Biochemist: How does a small protein grip a surface where lysines and a glutamate lie among hydrophobic side chains? That is the problem posed by this bacterial HigA family addiction module antidote protein.

The target sequence is MTRKRNPSTPGDILKHEFMEPLSLTAYRVAKQTGLQPIHISEIIKGKRRITAETSLLLGKFLGTSATYWMDLQTSHDLRIAQREMADRLKAVMPYVA

The starting minibinder is SREDFADFLDDILDKGEFRDEDGNELTFLAVWLIPLNGDEDSEDDSAYEISVQFYAEDSKGNPIEKEKKYRYSDLKDKSDEELLRIINQ

Predicted structure:
């Protein structure tokens, strides 16, 4: 049995929790936000990072906060880094004044 | 699983080149797995549809959405080459 444990990307959240339930294709998201359809496709596939511009546009269109999508990007990046560098983090001592 | 097949098909199609019947380039966007009766938990392979979604521009440059639909059961056992041939038709 094979196990895979990459955290959901912001694009995974966009596709599975917003687009599919609302029947919004990448084309329609792009049309309504002024973004390019290929950029939405790349975001949902995890091949393109969400920028501040994109976070603002998606937030406005989907009714989330302006920072929601960038926060998901940051959380995803941190979860990956924490997993990959756990031993390096453990070796770093907090500053003591 | 059927979601794993959709991801697999998406990966294959990212590498393909597609054209419509008029020769216009189709840009592949996404593969969706759609339950036909709204039952996301059906164990029947014939109860699911694969939606392959494209973006295109007509001869005047106007954006259009193109979609190709297939039964999951018709695609699930095809080779990579067969899938590309089927979807590029």
């Amino acid at each position: 049995m094979t196990r895979k444990r990459n955290p959901s990307t912001p694009g995974d959240i966009l596709k599975h929790e917003f687009m599919e339930p609302l029947s919004l294709t990448a084309y329609r998201v792009a049309k309504q936000t002024g973004l390019q359809p290929i950029h939405i496709s790349e975001i949902i596939k995890g091949k393109r990072r969400i920028t501040a511009e994109t976070s603002l546009l998606l937030g406005k269109f989907l009714g989330t906060s302006a920072t929601y999508w960038m926060d998901l990007q940051t959380s995803h990046d941190l979860r990956i880094a924490q997993r990959e560098m756990a031993d390096r983090l453990k070796a770093v001592m907090p500053y003591v004044a | 699983s059927r979601e794993d097949f959709a991801d697999f098909l998406d990966d294959i199609l990212d590498k393909g080149e597609f054209r419509d019947e008029d020769g216009n380039e189709l840009t592949f966007l996404a593969v969706w797995l759609i339950p036909l009766n709204g039952d996301e938990d059906s164990e029947d392979d014939s109860a699911y549809e694969i939606s392959v979604q494209f973006y295109a521009e007509d001869s005047k440059g106007n954006p259009i959405e193109k979609e190709k639909k297939y039964r999951y059961s018709d695609l699930k056992d095809k080779s990579d080459e067969e899938l590309l041939r089927i979807i590029n038709q």

Structural biologist: It has to pair charges and bury nonpolar surface at once. All structures and binding effects here are computed, not measured. The site is mostly helical, and the binder meets it with its first helix and three strands.

Biochemist: What does A6V+A30E+W32K+S42D do?

Structural biologist: Computed binding goes down sharply, with no reliable pose. Binder Trp32 ordinarily lies against target Met19, Glu20 and Ser23 through Thr25, and lysine may cover that patch poorly. Binder Ala30 only grazes the target, while Ala6 and Ser42 make no steady contact.

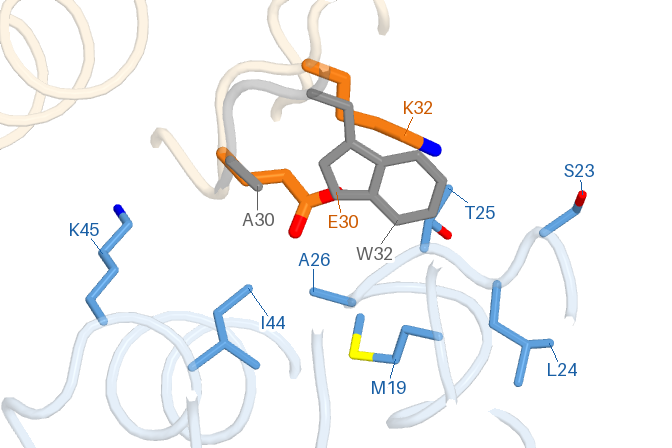
W32K and A30E near target Met19, Leu24 and Lys45, with old side chains gray, new ones orange and target residues blue. The close-ups each come from a single predicted structure, whose polar contacts are dashed; the text counts only contacts that most of the models share.

Biochemist: And L29M+W32F+I64F+E65I?

Structural biologist: A much poorer predicted binder, with no dependable placement. In the starting design, binder Leu29 packs against target Tyr27, Pro37 and Ser41, and binder Glu65 hydrogen-bonds to target Thr25. Isoleucine cannot make that side-chain bond, though any of these edits could be responsible.

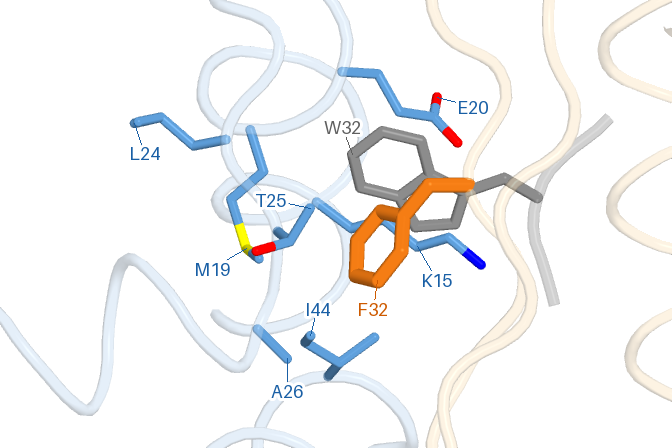
W32F beside target Met19, Glu20 and Leu24.

Biochemist: What about D14Y+T27V+L29E+I64R?

Structural biologist: Computed binding falls steeply, and the pose is uncertain. Binder Asp14 forms salt bridges with target Lys45 and Lys47, which tyrosine cannot replace. Glutamate at binder position 29 would also bring charge to a largely nonpolar contact.

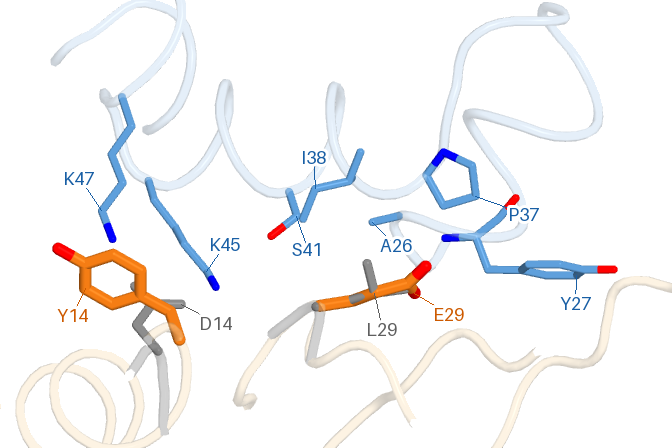
L29E and D14Y, overlaid on the earlier pose, near target Pro37, Lys45 and Lys47.

Biochemist: How does F28M+Y55M+E65F fare?

Structural biologist: It is a poorer predicted binder. Binder Tyr55 rests against target Tyr27 and Pro37, but methionine keeps only the proline. Binder Phe65 still touches target Thr25 and Tyr27 without the hydrogen bond, and Met28 remains peripheral. Binder Leu29 also loses target Tyr27 and its backbone bond to Lys45, suggesting a looser fit overall.

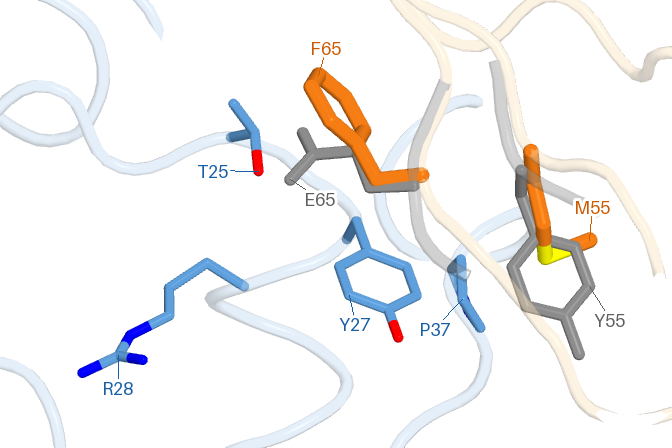
E65F and Y55M beside target Thr25, Tyr27 and Pro37.

Biochemist: What happens with D10S+L29R+V31Q+W32R?

Structural biologist: Computed binding goes far down, leaving no trustworthy pose. Serine cannot keep binder Asp10's salt bridge to target Lys45, and arginines replace hydrophobic packing residues. Added positive charge plausibly suits this lysine-bearing site badly.

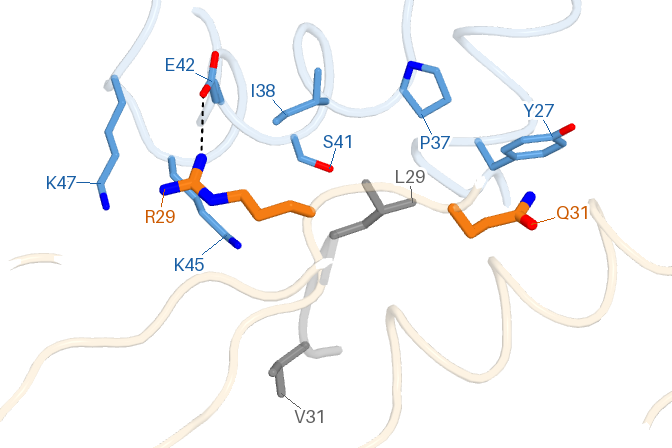
L29R and V31Q near target Tyr27, Ser41 and Lys45.

Biochemist: And D10E+F28L+L29F?

Structural biologist: Much poorer as a predicted binder, and not convincingly docked. These edits preserve charge and hydrophobicity, so shape may matter. Binder Leu29 hydrogen-bonds through its backbone to target Ser41 and Lys45, and a ring could push that backbone away.

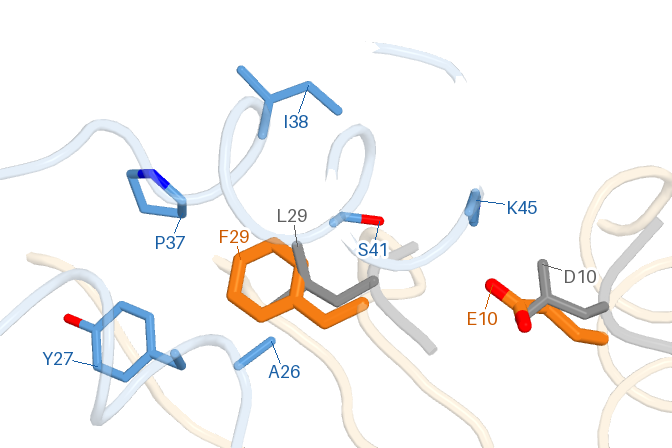
L29F and D10E near target Pro37, Ser41 and Lys45.

Biochemist: Where does D14H+L29Y+A30M+E65Q lead?

Structural biologist: To a large drop in computed binding, with the arrangement unresolved. Histidine is a weak substitute for binder Asp14 opposite the target lysines, while tyrosine and methionine add bulk to the binder's first strand.

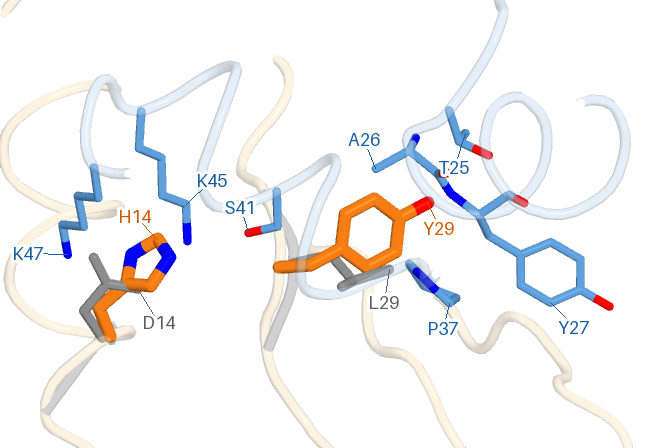
L29Y and D14H, superimposed on the earlier pose, near target Tyr27, Lys45 and Lys47.

Biochemist: What of F28H+L29W+I64F+E65D?

Structural biologist: Computed binding goes down heavily, and no pose is credible. Tryptophan may overfill binder Leu29's space beside target Pro37, and aspartate may fall short of target Thr25. Binder Phe28 and Ile64 have little contact to lose.

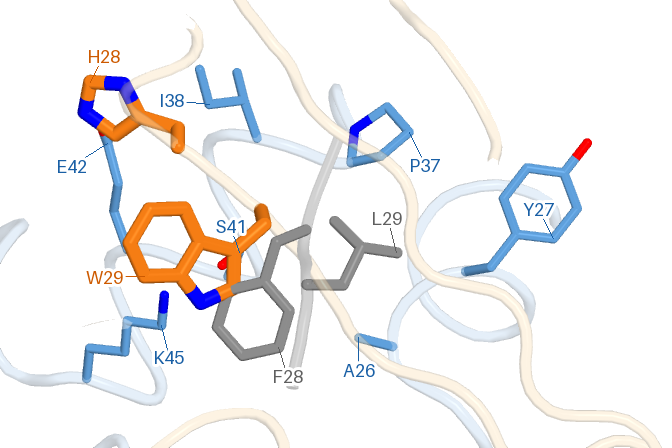
L29W and F28H near target Pro37, Ile38 and Ser41.

Biochemist: And D14G+F28I+Q53L+I64F?

Structural biologist: A far poorer predicted binder, lacking a settled pose. Glycine removes the charge facing target Lys45 and Lys47 and may weaken the binder's helix. Leucine also replaces binder Gln53, a polar neighbour of target Thr25.

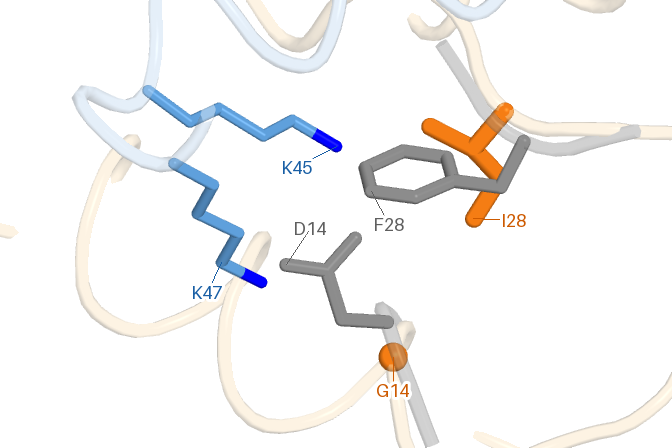
D14G and F28I, laid over the earlier pose, near target Lys45 and Lys47.

Biochemist: How about D14M+T27S+F28M+Y55R?

Structural biologist: Computed binding drops a long way, and the docking is doubtful. Methionine cannot pair with the target lysines, and arginine replaces the binder ring lying against target Tyr27 and Pro37. Binder Thr27 only brushes target Ile38, so its replacement seems a less likely cause.

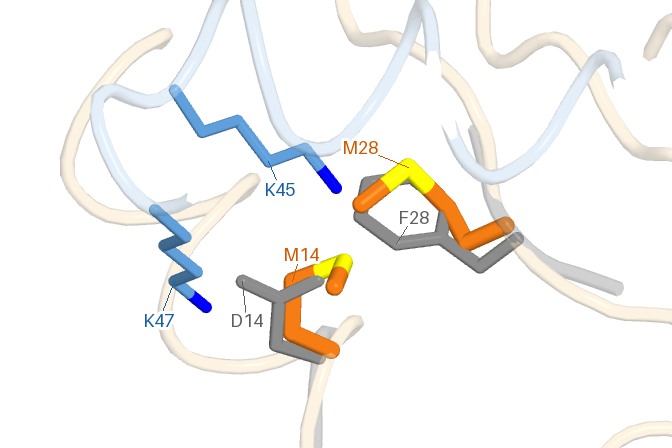
D14M and F28M, placed on the earlier pose, near target Lys45 and Lys47.

Biochemist: What does D14Y+F28R+L29T+W32M give?

Structural biologist: A much poorer predicted binder that cannot be placed reliably. Binder Asp14's charge goes, and arginine arrives near target Lys45, perhaps adding repulsion. Threonine and methionine also offer less packing surface than the residues they replace.

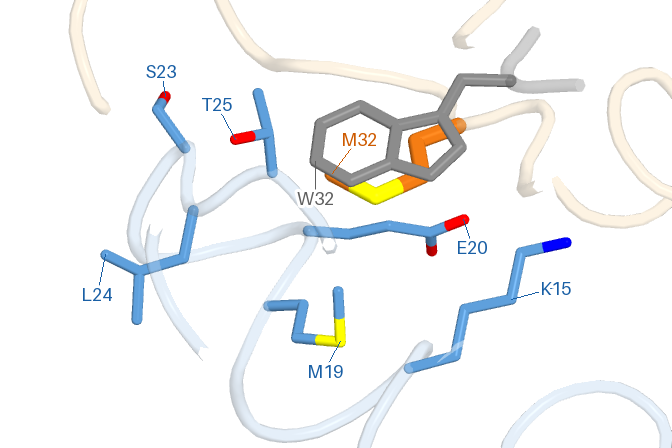
W32M beside target Met19, Glu20 and Leu24.

Biochemist: And L29F+V31P+Y55F+E65D?

Structural biologist: Computed binding goes down greatly, with no clear pose. Binder Val31 makes a backbone hydrogen bond to target Lys15. Proline lacks an amide hydrogen and could distort that strand, adding to possible crowding from binder Phe29.

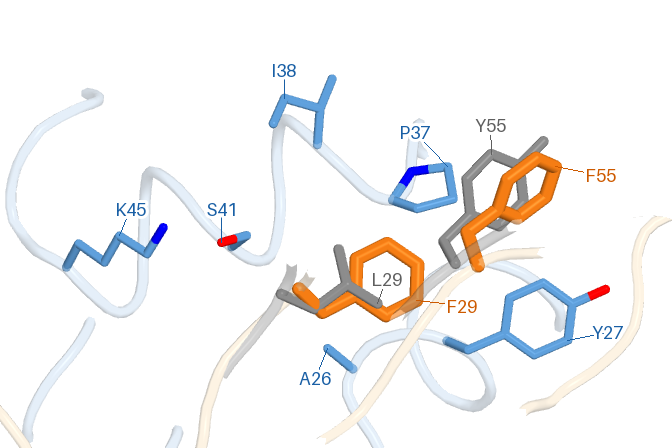
L29F and Y55F near target Tyr27, Pro37 and Ser41.

Biochemist: What follows from V31E+Y55V+E65W?

Structural biologist: This is a far poorer predicted binder, its placement uncertain. Valine probably cannot span target Tyr27 and Pro37 as binder Tyr55 does, and tryptophan puts a bulky ring where binder Glu65 bonds to target Thr25.

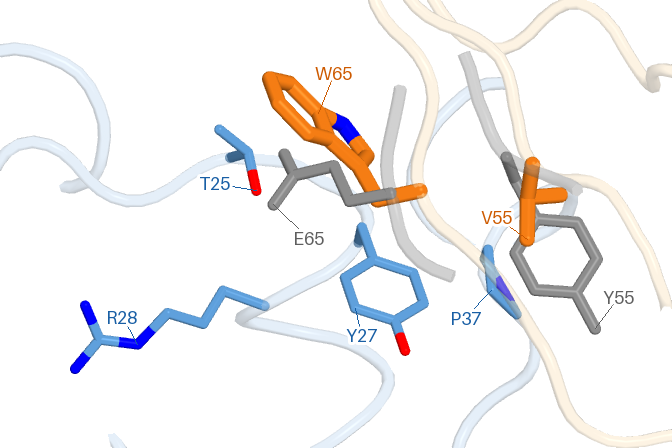
E65W and Y55V near target Thr25, Tyr27 and Pro37.

Biochemist: What about F8Y+Q53E+A56G?

Structural biologist: Computed binding goes up sharply, and this becomes the working design. Binder Gln53 simply touches target Thr25, whereas Glu53 also packs against Ala26 and hydrogen-bonds to the backbone of Ala26 and Tyr27. A carboxylate is well suited to such backbone amides near the start of a helix.

Binder positions 8 and 56 make no steady contact before or after, so Glu53 is the likeliest contributor, though it is not isolated. Meanwhile, binder Leu29 trades target Tyr27 for Ala26, and binder Trp32 leaves target Ser23 and Leu24.

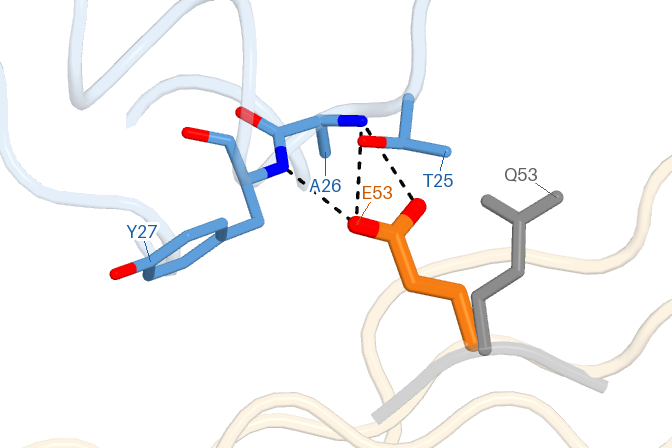
Q53E beside target Thr25, Ala26 and Tyr27.

Biochemist: From there, what does L29I+V31G+E65M do?

Structural biologist: It is a much poorer predicted binder than the working design. Binder Ile29 keeps target Ser41 but loses Ala26, Pro37 and the backbone bond to Lys45, which binder Phe28 now makes. Binder Asp10's salt bridge also disappears. Binder Gly31 and Met65 retain their predecessors' contacts, so isoleucine's different branching is a suspect, although glycine could loosen the strand.

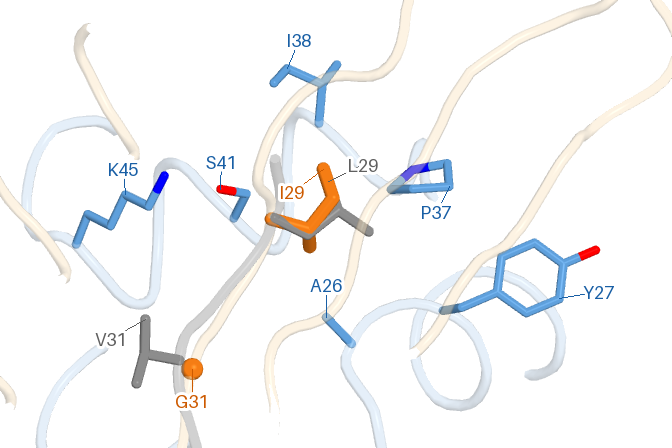
L29I and V31G near target Ala26, Pro37 and Ser41.

Biochemist: And L29N+E53R+E65D?

Structural biologist: Computed binding falls far, and no pose is dependable. Arginine cannot accept the target's backbone hydrogen bonds as binder Glu53 does, and asparagine makes binder position 29 polar beside target Ala26 and Pro37.

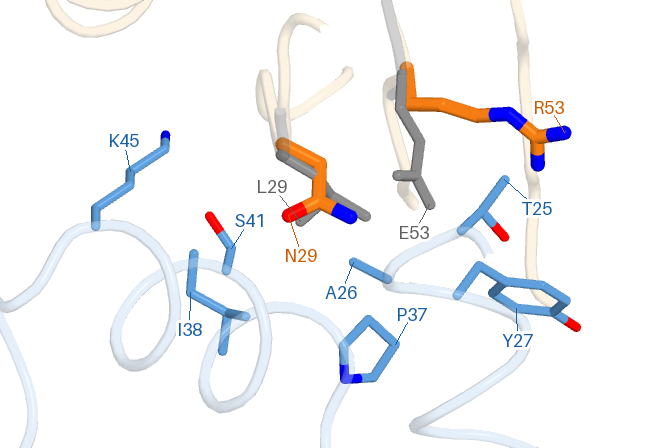
L29N and E53R, overlaid on the earlier pose, near target Ala26, Tyr27 and Pro37.

Biochemist: How does W32L+E57K+K60D+E67V fare?

Structural biologist: It is a better predicted binder and becomes the working design. Binder Leu32 keeps tryptophan's contacts with target Lys15, Met19 and Glu20, giving up Thr25 and Ile44. Binder Leu33 gains a backbone hydrogen bond to target Glu20, binder Ile34 reaches target Ser23, and binder Glu65 regains its bond to target Thr25, although binder Asp10's salt bridge is lost.

Perhaps the smaller side chain lets the strand settle closer. The credit is uncertain, because binder positions 57 and 60, which lack steady contacts, and 67, which grazes target Thr25, change too.

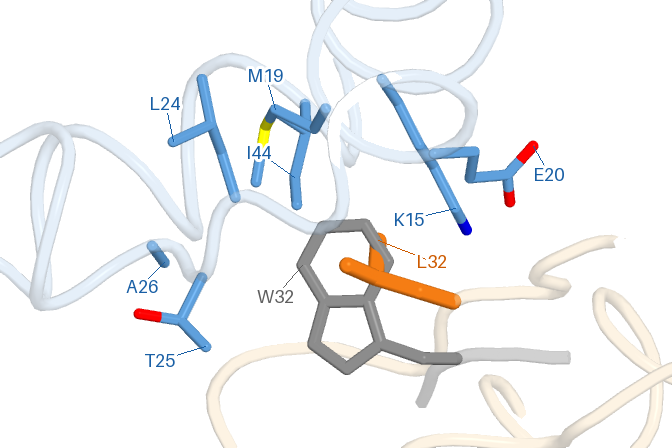
W32L beside target Lys15, Met19 and Glu20.

Biochemist: What about L29D+E53R+P63I?

Structural biologist: Computed binding goes down steeply, without a reliable pose. Aspartate would put charge where binder Leu29 now meets target Ala26, Pro37 and Ile38, and arginine again removes binder Glu53's hydrogen-bond acceptors. Binder Pro63 only skims target Tyr27.

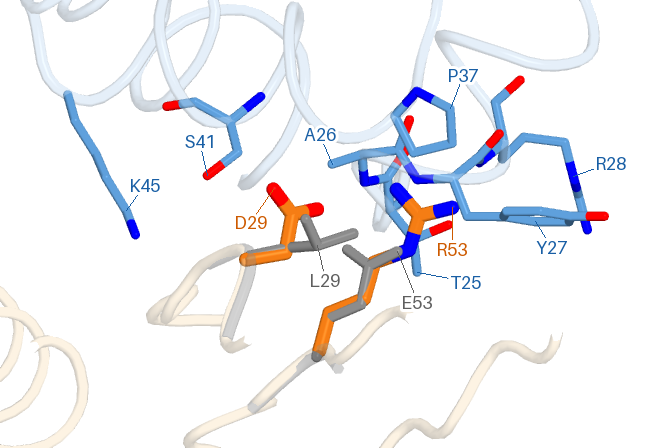
L29D and E53R, superimposed on the earlier pose, near target Ala26, Tyr27 and Pro37.

Biochemist: Which design is best overall?

Structural biologist: The one carrying F8Y+Q53E+A56G and W32L+E57K+K60D+E67V. It is a far better predicted binder than the start, with a confidently modelled interface.

Its sequence is SREDFADYLDDILDKGEFRDEDGNELTFLAVLLIPLNGDEDSEDDSAYEISVEFYGKDSDGNPIEKVKKYRYSDLKDKSDEELLRIINQ

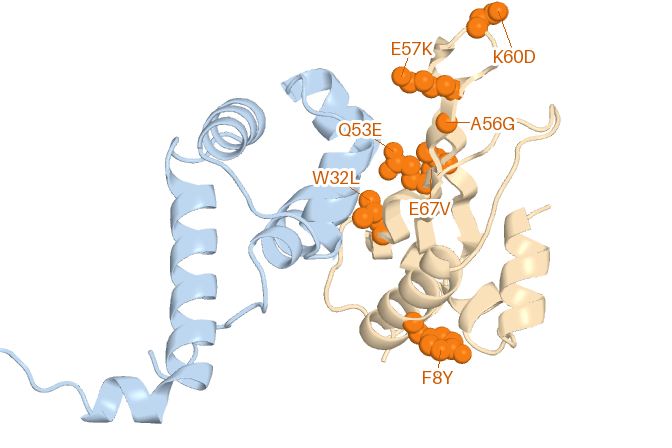
The whole final complex, with the target pale blue, the binder pale orange and side chains that differ from the start as orange spheres.

Biochemist: So what does this target want from a binder?

Structural biologist: The predictions favor a strand lying close along the site, with backbone hydrogen bonds from binder Leu29 to target Ser41 and Lys45, binder Val31 to target Lys15, and binder Leu33 to target Glu20. Leucine suits binder position 29, against target Ala26, Pro37 and Ile38, and position 32, against target Met19. Binder Tyr55 supplies a ring for target Tyr27 and Pro37.

Acidic side chains complete the interface: binder Asp14 for target Lys45 and Lys47, binder Glu53 for the backbone of target Ala26 and Tyr27, and binder Glu65 for target Thr25. Binder Asp10's salt bridge appears dispensable.

Since edits always come in groups, the cautions are inferences. The predictions argue against replacing binder Leu29, even with isoleucine, and against neutralizing position 14, putting arginine at 53, removing the ring at 55, or placing positive charge or proline in the contacting strand.